Binding a nanobody to louse thioredoxin domain-containing protein 17

A helix on the surface of a protein poses a mixed chemical problem. Its polar groups must be compensated for any water they lose, while its nonpolar groups need a partner of matching shape. The site studied here, on thioredoxin domain-containing protein 17 from lice (Phthiraptera), comprised such a helix, the following loop and nearby strands.

Target sequence: MVTEVHVDGYDALNELLHSLNPETKLVLYFAGQVNDKGENWCPDCQAAEPIVKEVLEECSKKNFTFIHVSVGSREEWKDPNCKFRTDERFKLTSVPTLIKFHSVERLNDIECQDKENIRMLFEDL

Starting nanobody sequence: QVQLVESGGGLVQAGGSLRLSCAASGFTVSEKNMAWYRQAPGKEREWVAAILRGVGEPKYADSVKGRFTISRDNAKNTVYLQMNSLKPEDTAVYYCYVYKGKDYWGQGTQVTVSA

This is the structural model for those sequences.
């Protein structure tokens, strides 16, 4: 069973990470904010979203937590002081980004658009 | 100023039940993720359960899943831990926890489960 959680912004993510069981297997998915029409300002995020959802549906027998993190608006993301870019735990340079938390394994924006890359990231969870 | 005050601990026989309370002040419990931890003598503090803000489902350590239930009462600004089918291994000091810019811990409430 994969537990899916959505958080909006850095403070919400940070609060969640401090409250979860420190032994929890976590995958973080960072993406741009979605508008009222369901459109992501980030084209790579728009392309990756259905692919990520499809692979998550394949993971019904796995046991990890998947956190969908909205990094906010395009303007917030472009700020070089954006905490998602400066925090040592994340150091994001692109969205979407998938991170297997507590490991060095991660997928950048292009890699998140390939089903096999995501499957391999989730393989040992 | 954030303050967490636990209560409801005590001595109970194995198989029994207790409900712990964590009365919070300085913030609204519905707006923060909150957790229970416990620490048995000679052991490190371990995570027990969390209740997330919003509509997310509560989360439990494997050792208590199915026996313990975390909940909150927003009107009383209080988080609860209902503990059923208690075992001697559940003996510990139980702590309420919140992160609000930094870690905040209650003073703890002792739970002792006799065989």
């Amino acid at each position: 069973m994969v537990t899916e959680v959505h958080v909006d912004g850095y403070d919400a993510l940070n609060e969640l990470l401090h409250s979860l069981n420190p032994e929890t297997k976590l995958v973080l998915y960072f993406a741009g904010q979605v508008n009222d029409k369901g459109e992501n300002w980030c084209p790579d995020c728009q392309a990756a979203e259905p692919i990520v959802k499809e692979v998550l549906e394949e993971c019904s027998k796995k046991n990890f937590t998947f956190i969908h993190v909205s990094v906010g608006s395009r303007e917030e993301w472009k700020d070089p002081n954006c905490k998602f870019r400066t925090d040592e735990r994340f150091k994001l340079t692109s969205v979407p980004t998938l991170i297997k938390f507590h490991s060095v394994e991660r997928l950048n924006d292009i890699e998140c658009q390939d089903k096999e890359n995501i499957r391999m990231l989730f393989e040992d969870l | 100023q954030v303050q967490l005050v636990e209560s409801g601990g005590g001595l109970v026989q194995a198989g029994g039940s207790l409900r712990l309370s964590c009365a919070a002040s300085g913030f609204t419990v519905s707006e923060k993720n909150m957790a229970w931890y416990r620490q048995a003598p000679g052991k490190e503090r371990e995570w027990v359960a969390a209740i997330l803000r919003g509509v997310g489902e509560p989360k439990y350590a494997d050792s208590v899943k199915g026996r313990f239930t975390i909940s909150r009462d927003n009107a009383k600004n209080t988080v609860y831990l209902q503990m059923n089918s208690l075992k001697p291994e559940d003996t510990a000091v139980y702590y309420c926890y919140v992160y609000k810019g930094k870690d905040y811990w209650g003073q703890g409430t002792q739970v002792t489960v006799s065989a």

Nothing was measured in a laboratory: every structure and outcome was a computational prediction. Residues are numbered sequentially along each chain, without an antibody numbering scheme.

At the outset, binder K32 formed a salt bridge with target E15, and binder L52 rested on target L16. Binder W47 lay against target residues S19 to P22, while binder Y97 and Y99 met the helix around target N14, E15 and H18. Each round was made from, and compared with, the best design so far, called the reference.

Round 1. For K100I in CDR3, the predicted binding verdict was favorable, and the variant became the reference. Neither lysine nor isoleucine kept a steady contact with the target, so the contacts did not explain the gain.

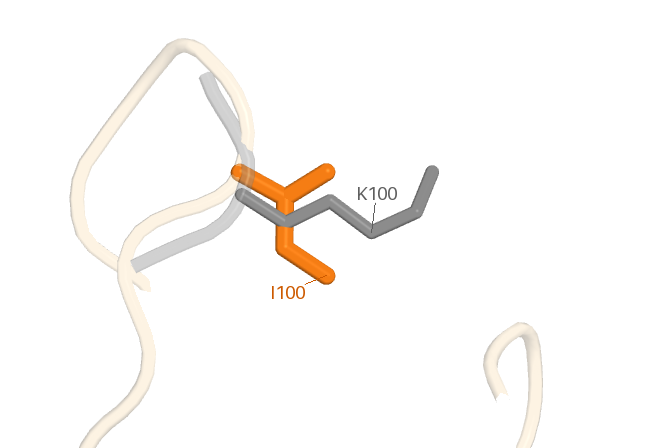
K100I has no target residue near enough to draw; close-ups show the old side chain in gray, the new in orange and target residues in blue. Only one of the repeated predictions is pictured each time, with dashes for its possible hydrogen bonds; only those that persist from model to model count as bonds in the text.

Round 2. The binder with Y97K in CDR3 was a weaker predicted hit than the reference and was set aside. The tyrosine only grazed target H18 in this reference, whereas lysine hydrogen-bonded to its backbone. That bond may not have repaid the cost of replacing a rigid ring with a flexible, charged chain.

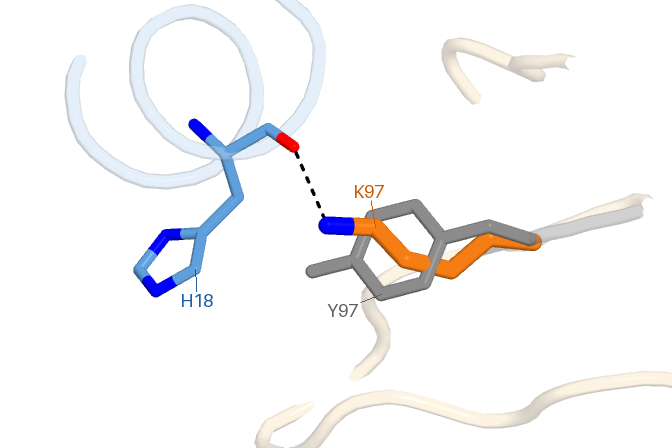
Y97K is shown with target H18.

Round 3. When N33L was put into CDR1, predicted affinity fell sharply, and the swap was dropped. Asparagine had hydrogen-bonded to the backbone of target E15 and lain against target S19, to which its own backbone also bonded. Leucine yielded no reliable model of the complex, perhaps because its bulkier, nonpolar fork fitted poorly so near the helix.

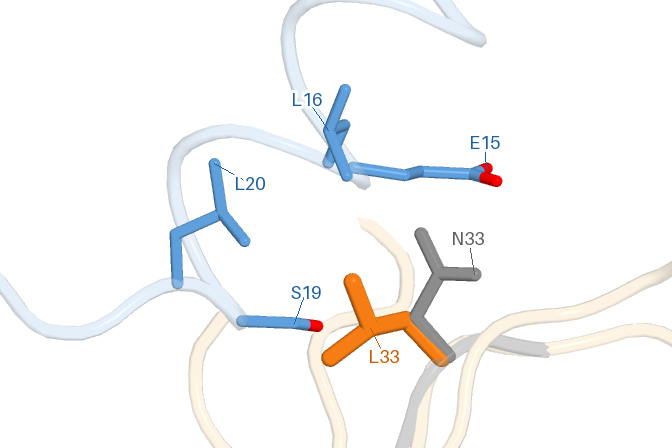
N33L is overlaid on the earlier design's pose, with target E15, L16, S19 and L20.

Round 4. The L52I swap in CDR2 seemed to help predicted binding and was carried forward. Leucine had touched only target L16, but isoleucine also reached S19 and L20. Binder V55 now met target V5, and binder K59 hydrogen-bonded to target T3. Moving the branch nearer the backbone probably let CDR2 settle against helix and strand together.

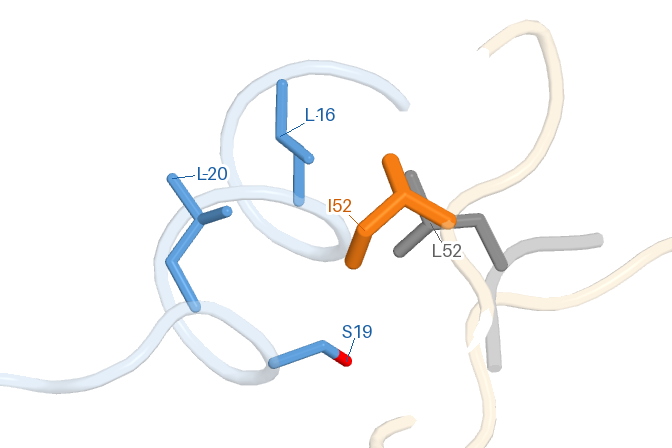
L52I is shown with target L16, S19 and L20.

Round 5. For I52L in CDR2 with Y99F in CDR3, the computed verdict was strongly unfavorable, and the reference stood. The pair undid the previous swap and removed the hydroxyl from a tyrosine that had hydrogen-bonded to target N14. The binder could not be placed with confidence. Both changes may have mattered, but Y99F was not tested alone.

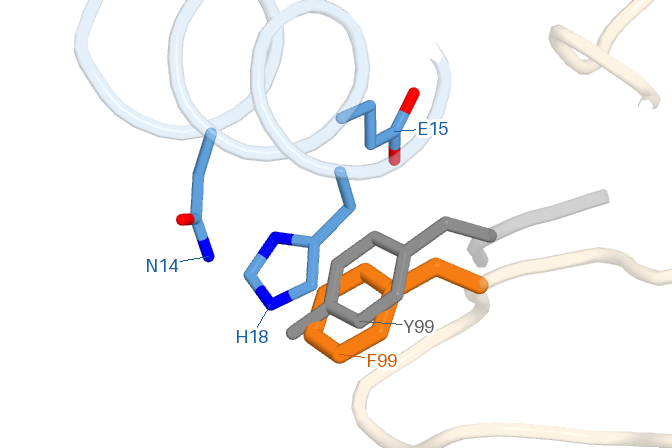
Y99F is shown with target N14, E15 and H18.

Round 6. The binder with K32A in CDR1 was modelled as a weaker hit, so lysine stayed. Alanine lost the salt bridge to target E15 and made no lasting contact. Binder N33 gained a backbone hydrogen bond to target S19, but CDR2 lost contacts with target T3, V5 and L16. The charge pair may therefore have helped to orient the whole binder.

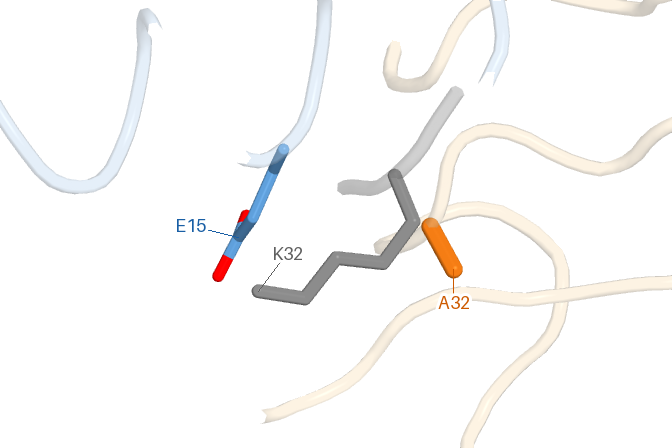
K32A is shown with target E15.

Round 7. When Y99W was introduced, predicted affinity fell, and tyrosine was retained. Tryptophan still covered target N14, E15 and H18 but made no hydrogen bond to N14. Target E15 gained a bond to the backbone of binder N33 and lost its salt bridge with binder K32. The larger ring apparently preserved packing at the expense of polar pairing.

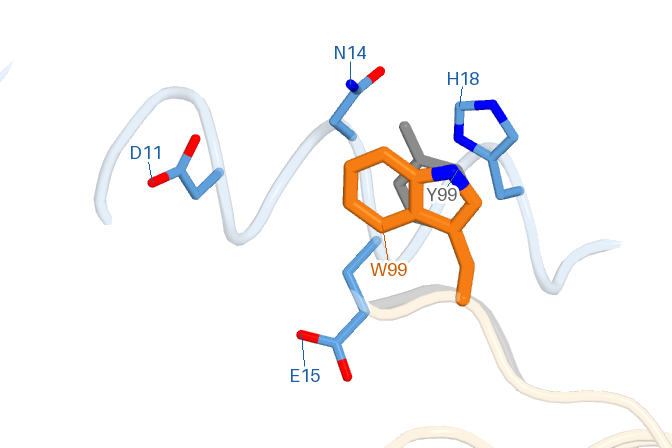
Y99W is shown with target D11, N14, E15 and H18.

Round 8. Together, N33S in CDR1 and D103A in CDR3 seemed to hurt predicted binding badly, and neither was kept. The asparagine had rested on target S19, while the aspartate had only brushed target H18. No dependable complex emerged, and the loss could not be assigned to either swap.

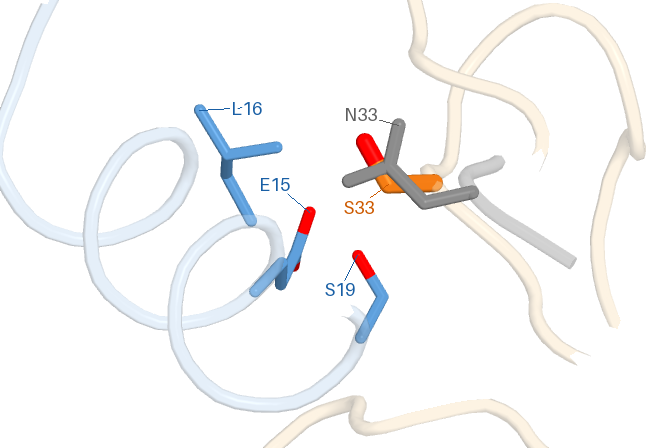
N33S is shown with target E15, L16 and S19.

Round 9. For N33L, now on the reference carrying I52, the predicted verdict was again strongly unfavorable. The variant had no trustworthy bound arrangement and was discarded. Here the asparagine had simply leaned on target S19, so poor fit seemed a likelier cause than lost hydrogen bonds.

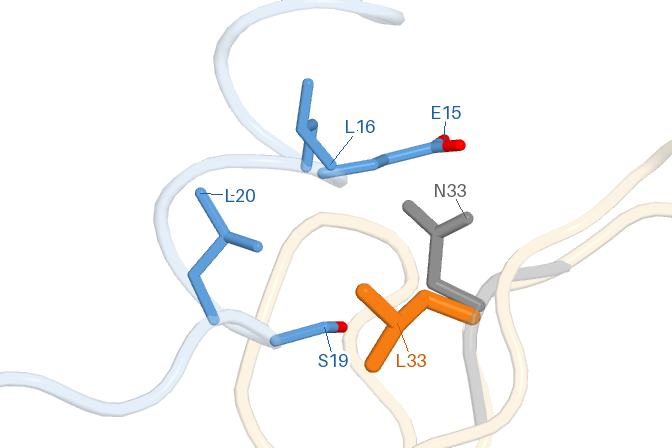
N33L is superimposed on the earlier design's pose, beside target E15, L16, S19 and L20.

Round 10. The binder with Y97W was a far weaker predicted hit, leaving the reference unchanged. In this reference, tyrosine hydrogen-bonded to the backbone of target H18. With tryptophan, the binder's placement became uncertain. The wider ring may have been unable to occupy the same space or offer a donor in the same direction.

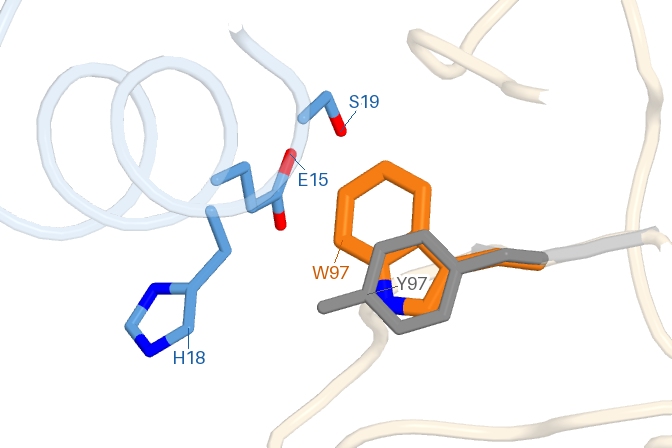
Y97W is overlaid on the earlier design's pose, with target E15, H18 and S19.

Round 11. When N33S and I52L were put in together, computed affinity fell steeply, and both were rejected. Serine only skimmed target L16 and S19, and leucine kept L16 but gave up S19 and L20. Binder V55 left target V5, and binder Y97 lost its bond to the H18 backbone. Leucine had already proved inferior to isoleucine, and the looser fit of serine may have added to the loss.

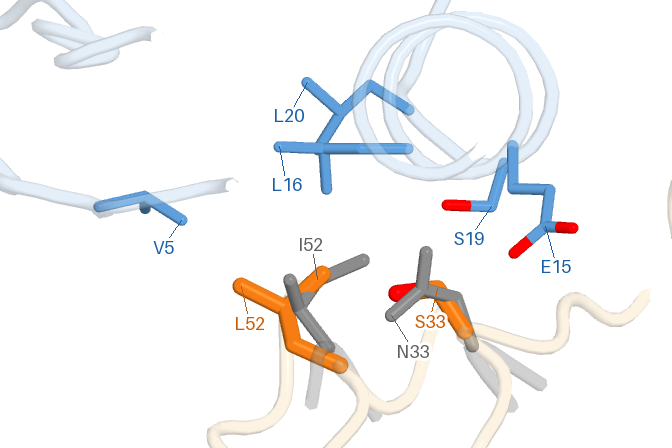
I52L and N33S are shown with target V5, E15, L16, S19 and L20.

Round 12. The I52H swap seemed to hurt modelled binding severely and was not adopted. Isoleucine had fitted against target L16, S19 and L20, whereas histidine gave no convincing complex. A flat, polar ring was presumably a poor match for a patch dominated by leucines.

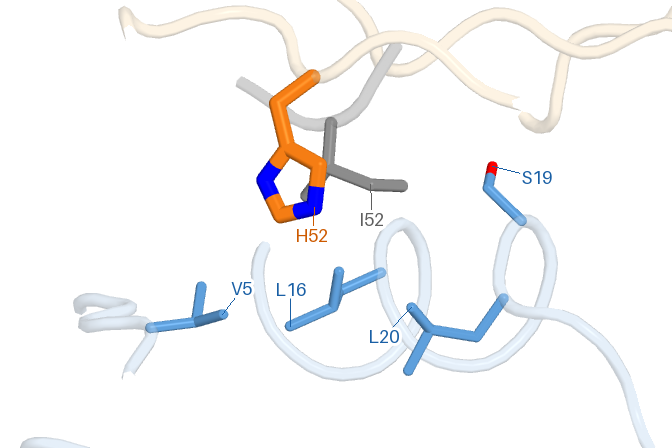
I52H is laid onto the earlier design's pose, with target V5, L16, S19 and L20.

Round 13. For Y99R, the predicted verdict was strongly unfavorable, and the reference remained. Arginine lay along target E15 and H18 and hydrogen-bonded to H18, but lost touch with N14. Binder Y37 also replaced binder Y97 as the partner of the H18 backbone. These new bonds apparently could not substitute for a ring spanning the helix surface.

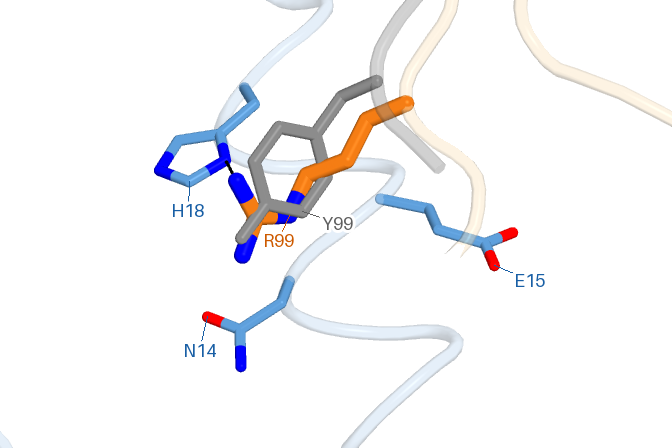
Y99R is shown with target N14, E15 and H18.

Round 14. The binder with Y99S was a far weaker computed hit and went no further. Its position on the target could not be established. Serine retained a hydroxyl but was probably too short to reach target N14 or cover E15 and H18 as tyrosine had.

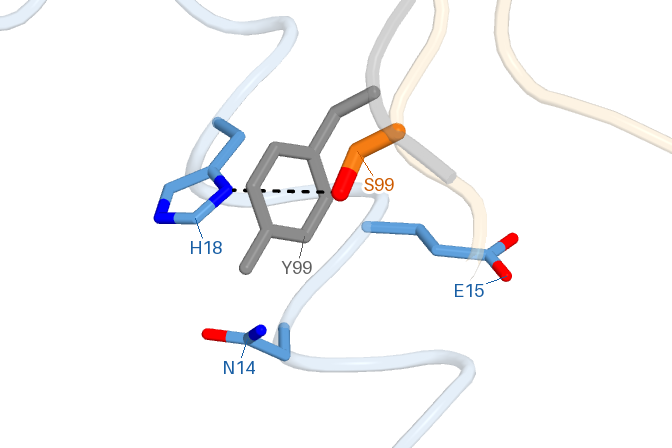
Y99S is shown with target N14, E15 and H18.

Round 15. When N33P in CDR1 and K59F in CDR2 were put into the binder, predicted affinity rose greatly, and this became the reference. Where asparagine had rested on target S19, proline fitted against E15 and L16 and made a backbone hydrogen bond to S19. Phenylalanine gave up the lysine's hydrogen bond to target T3 but lay across T3, L20 and T65. Binder A35 gained contact with target S19, and binder I52 took over target V5 from binder V55. Binder W47 left target P22, and binder Y97 lost its bond to the H18 backbone. A stiffer CDR1 and broader nonpolar burial were both plausible causes, but neither swap was tested alone.

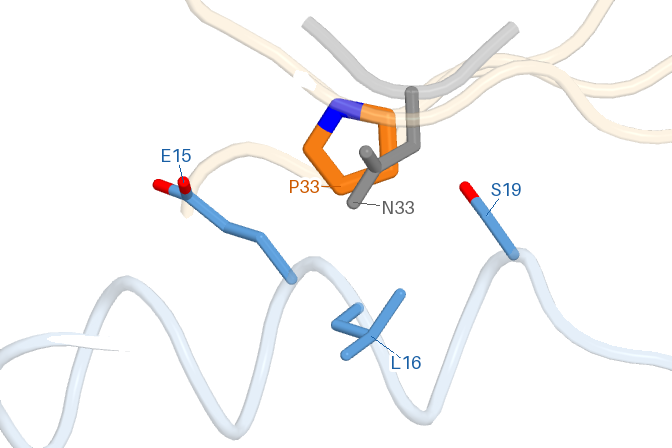
N33P is shown with target E15, L16 and S19.

Round 16. The P33L swap seemed to hurt predicted binding greatly, so proline stayed. The close fit against target E15, L16 and S19 gave way to an unreliable model. Leucine had now failed here in three backgrounds, which suggested that the space required compactness and that nonpolar character was not enough.

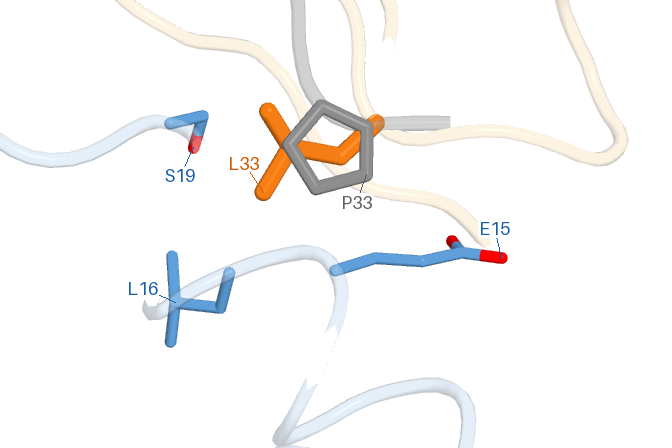
P33L is shown with target E15, L16 and S19.

Round 17. For I100M, the computed verdict was neutral, and the reference kept isoleucine. Both side chains merely brushed target E15, although binder P33 gained packing against target S19 in the variant. Position 100 probably lay too far toward the rim for this difference in shape to matter.

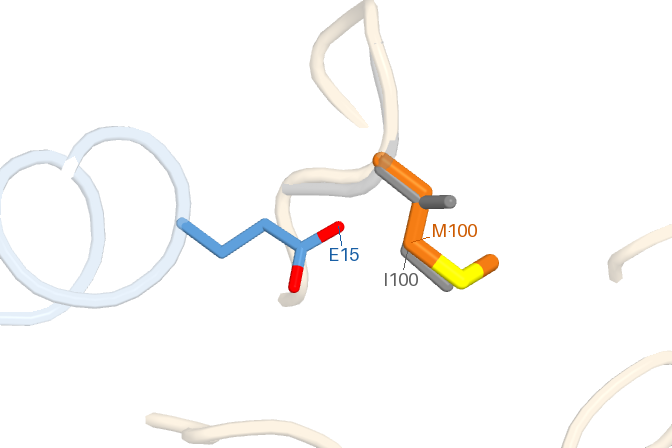
I100M is shown with target E15.

Round 18. The binder with Y99L was a weaker predicted hit than the reference and was not kept. Both residues touched target N14, E15 and H18, the tyrosine having no hydrogen bond to N14 in this reference, and binder P33 again gained packing on target S19. The contacts did not explain the loss, though a flat ring may have covered the helix more closely.

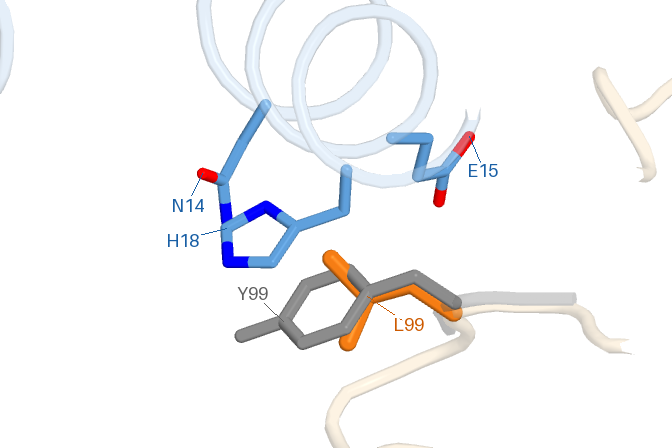
Y99L is shown with target N14, E15 and H18.

The best design came from round 15. It carried N33P, L52I, K59F and K100I, had a confidently modelled interface, and was predicted to bind far better than the starting nanobody.

Final sequence: QVQLVESGGGLVQAGGSLRLSCAASGFTVSEKPMAWYRQAPGKEREWVAAIIRGVGEPFYADSVKGRFTISRDNAKNTVYLQMNSLKPEDTAVYYCYVYIGKDYWGQGTQVTVSA

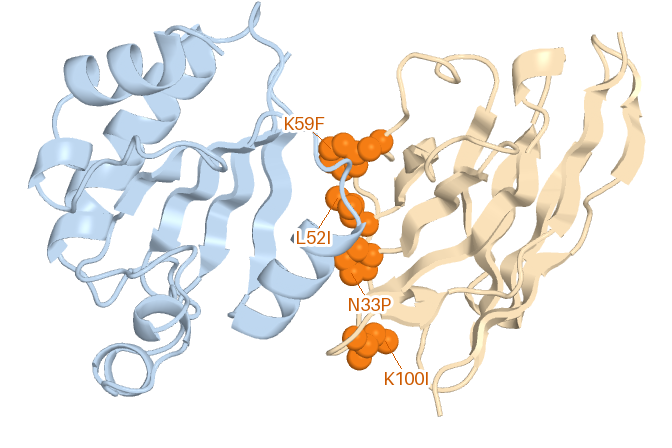
The final complex is shown with the target in pale blue, the binder in pale orange and the side chains that differ from the start as orange spheres.

Along the target helix, the predictions favored a positive charge at binder position 32 to pair with target E15, and a compact residue at 33, with proline in the best design. They preferred tyrosine at 97, beside target H18, and at 99, across target N14, E15 and H18, to every replacement tried. Toward the strands, they favored the branched, nonpolar I52, which ended against target V5, and, in combination with P33, an aromatic F59 over target T3, L20 and T65. Binder A35 and W47 completed the interface around target S19 to N21 but were never varied, and the peripheral position 100 accepted isoleucine or methionine.

The predictions disfavored removing the charge at binder position 32, placing leucine at 33, using leucine or histidine at 52, and giving either CDR3 tyrosine at the interface a larger ring or a positive charge. New hydrogen bonds did not by themselves signal improvement, and the favored design combined close, well-shaped packing with the retained salt bridge.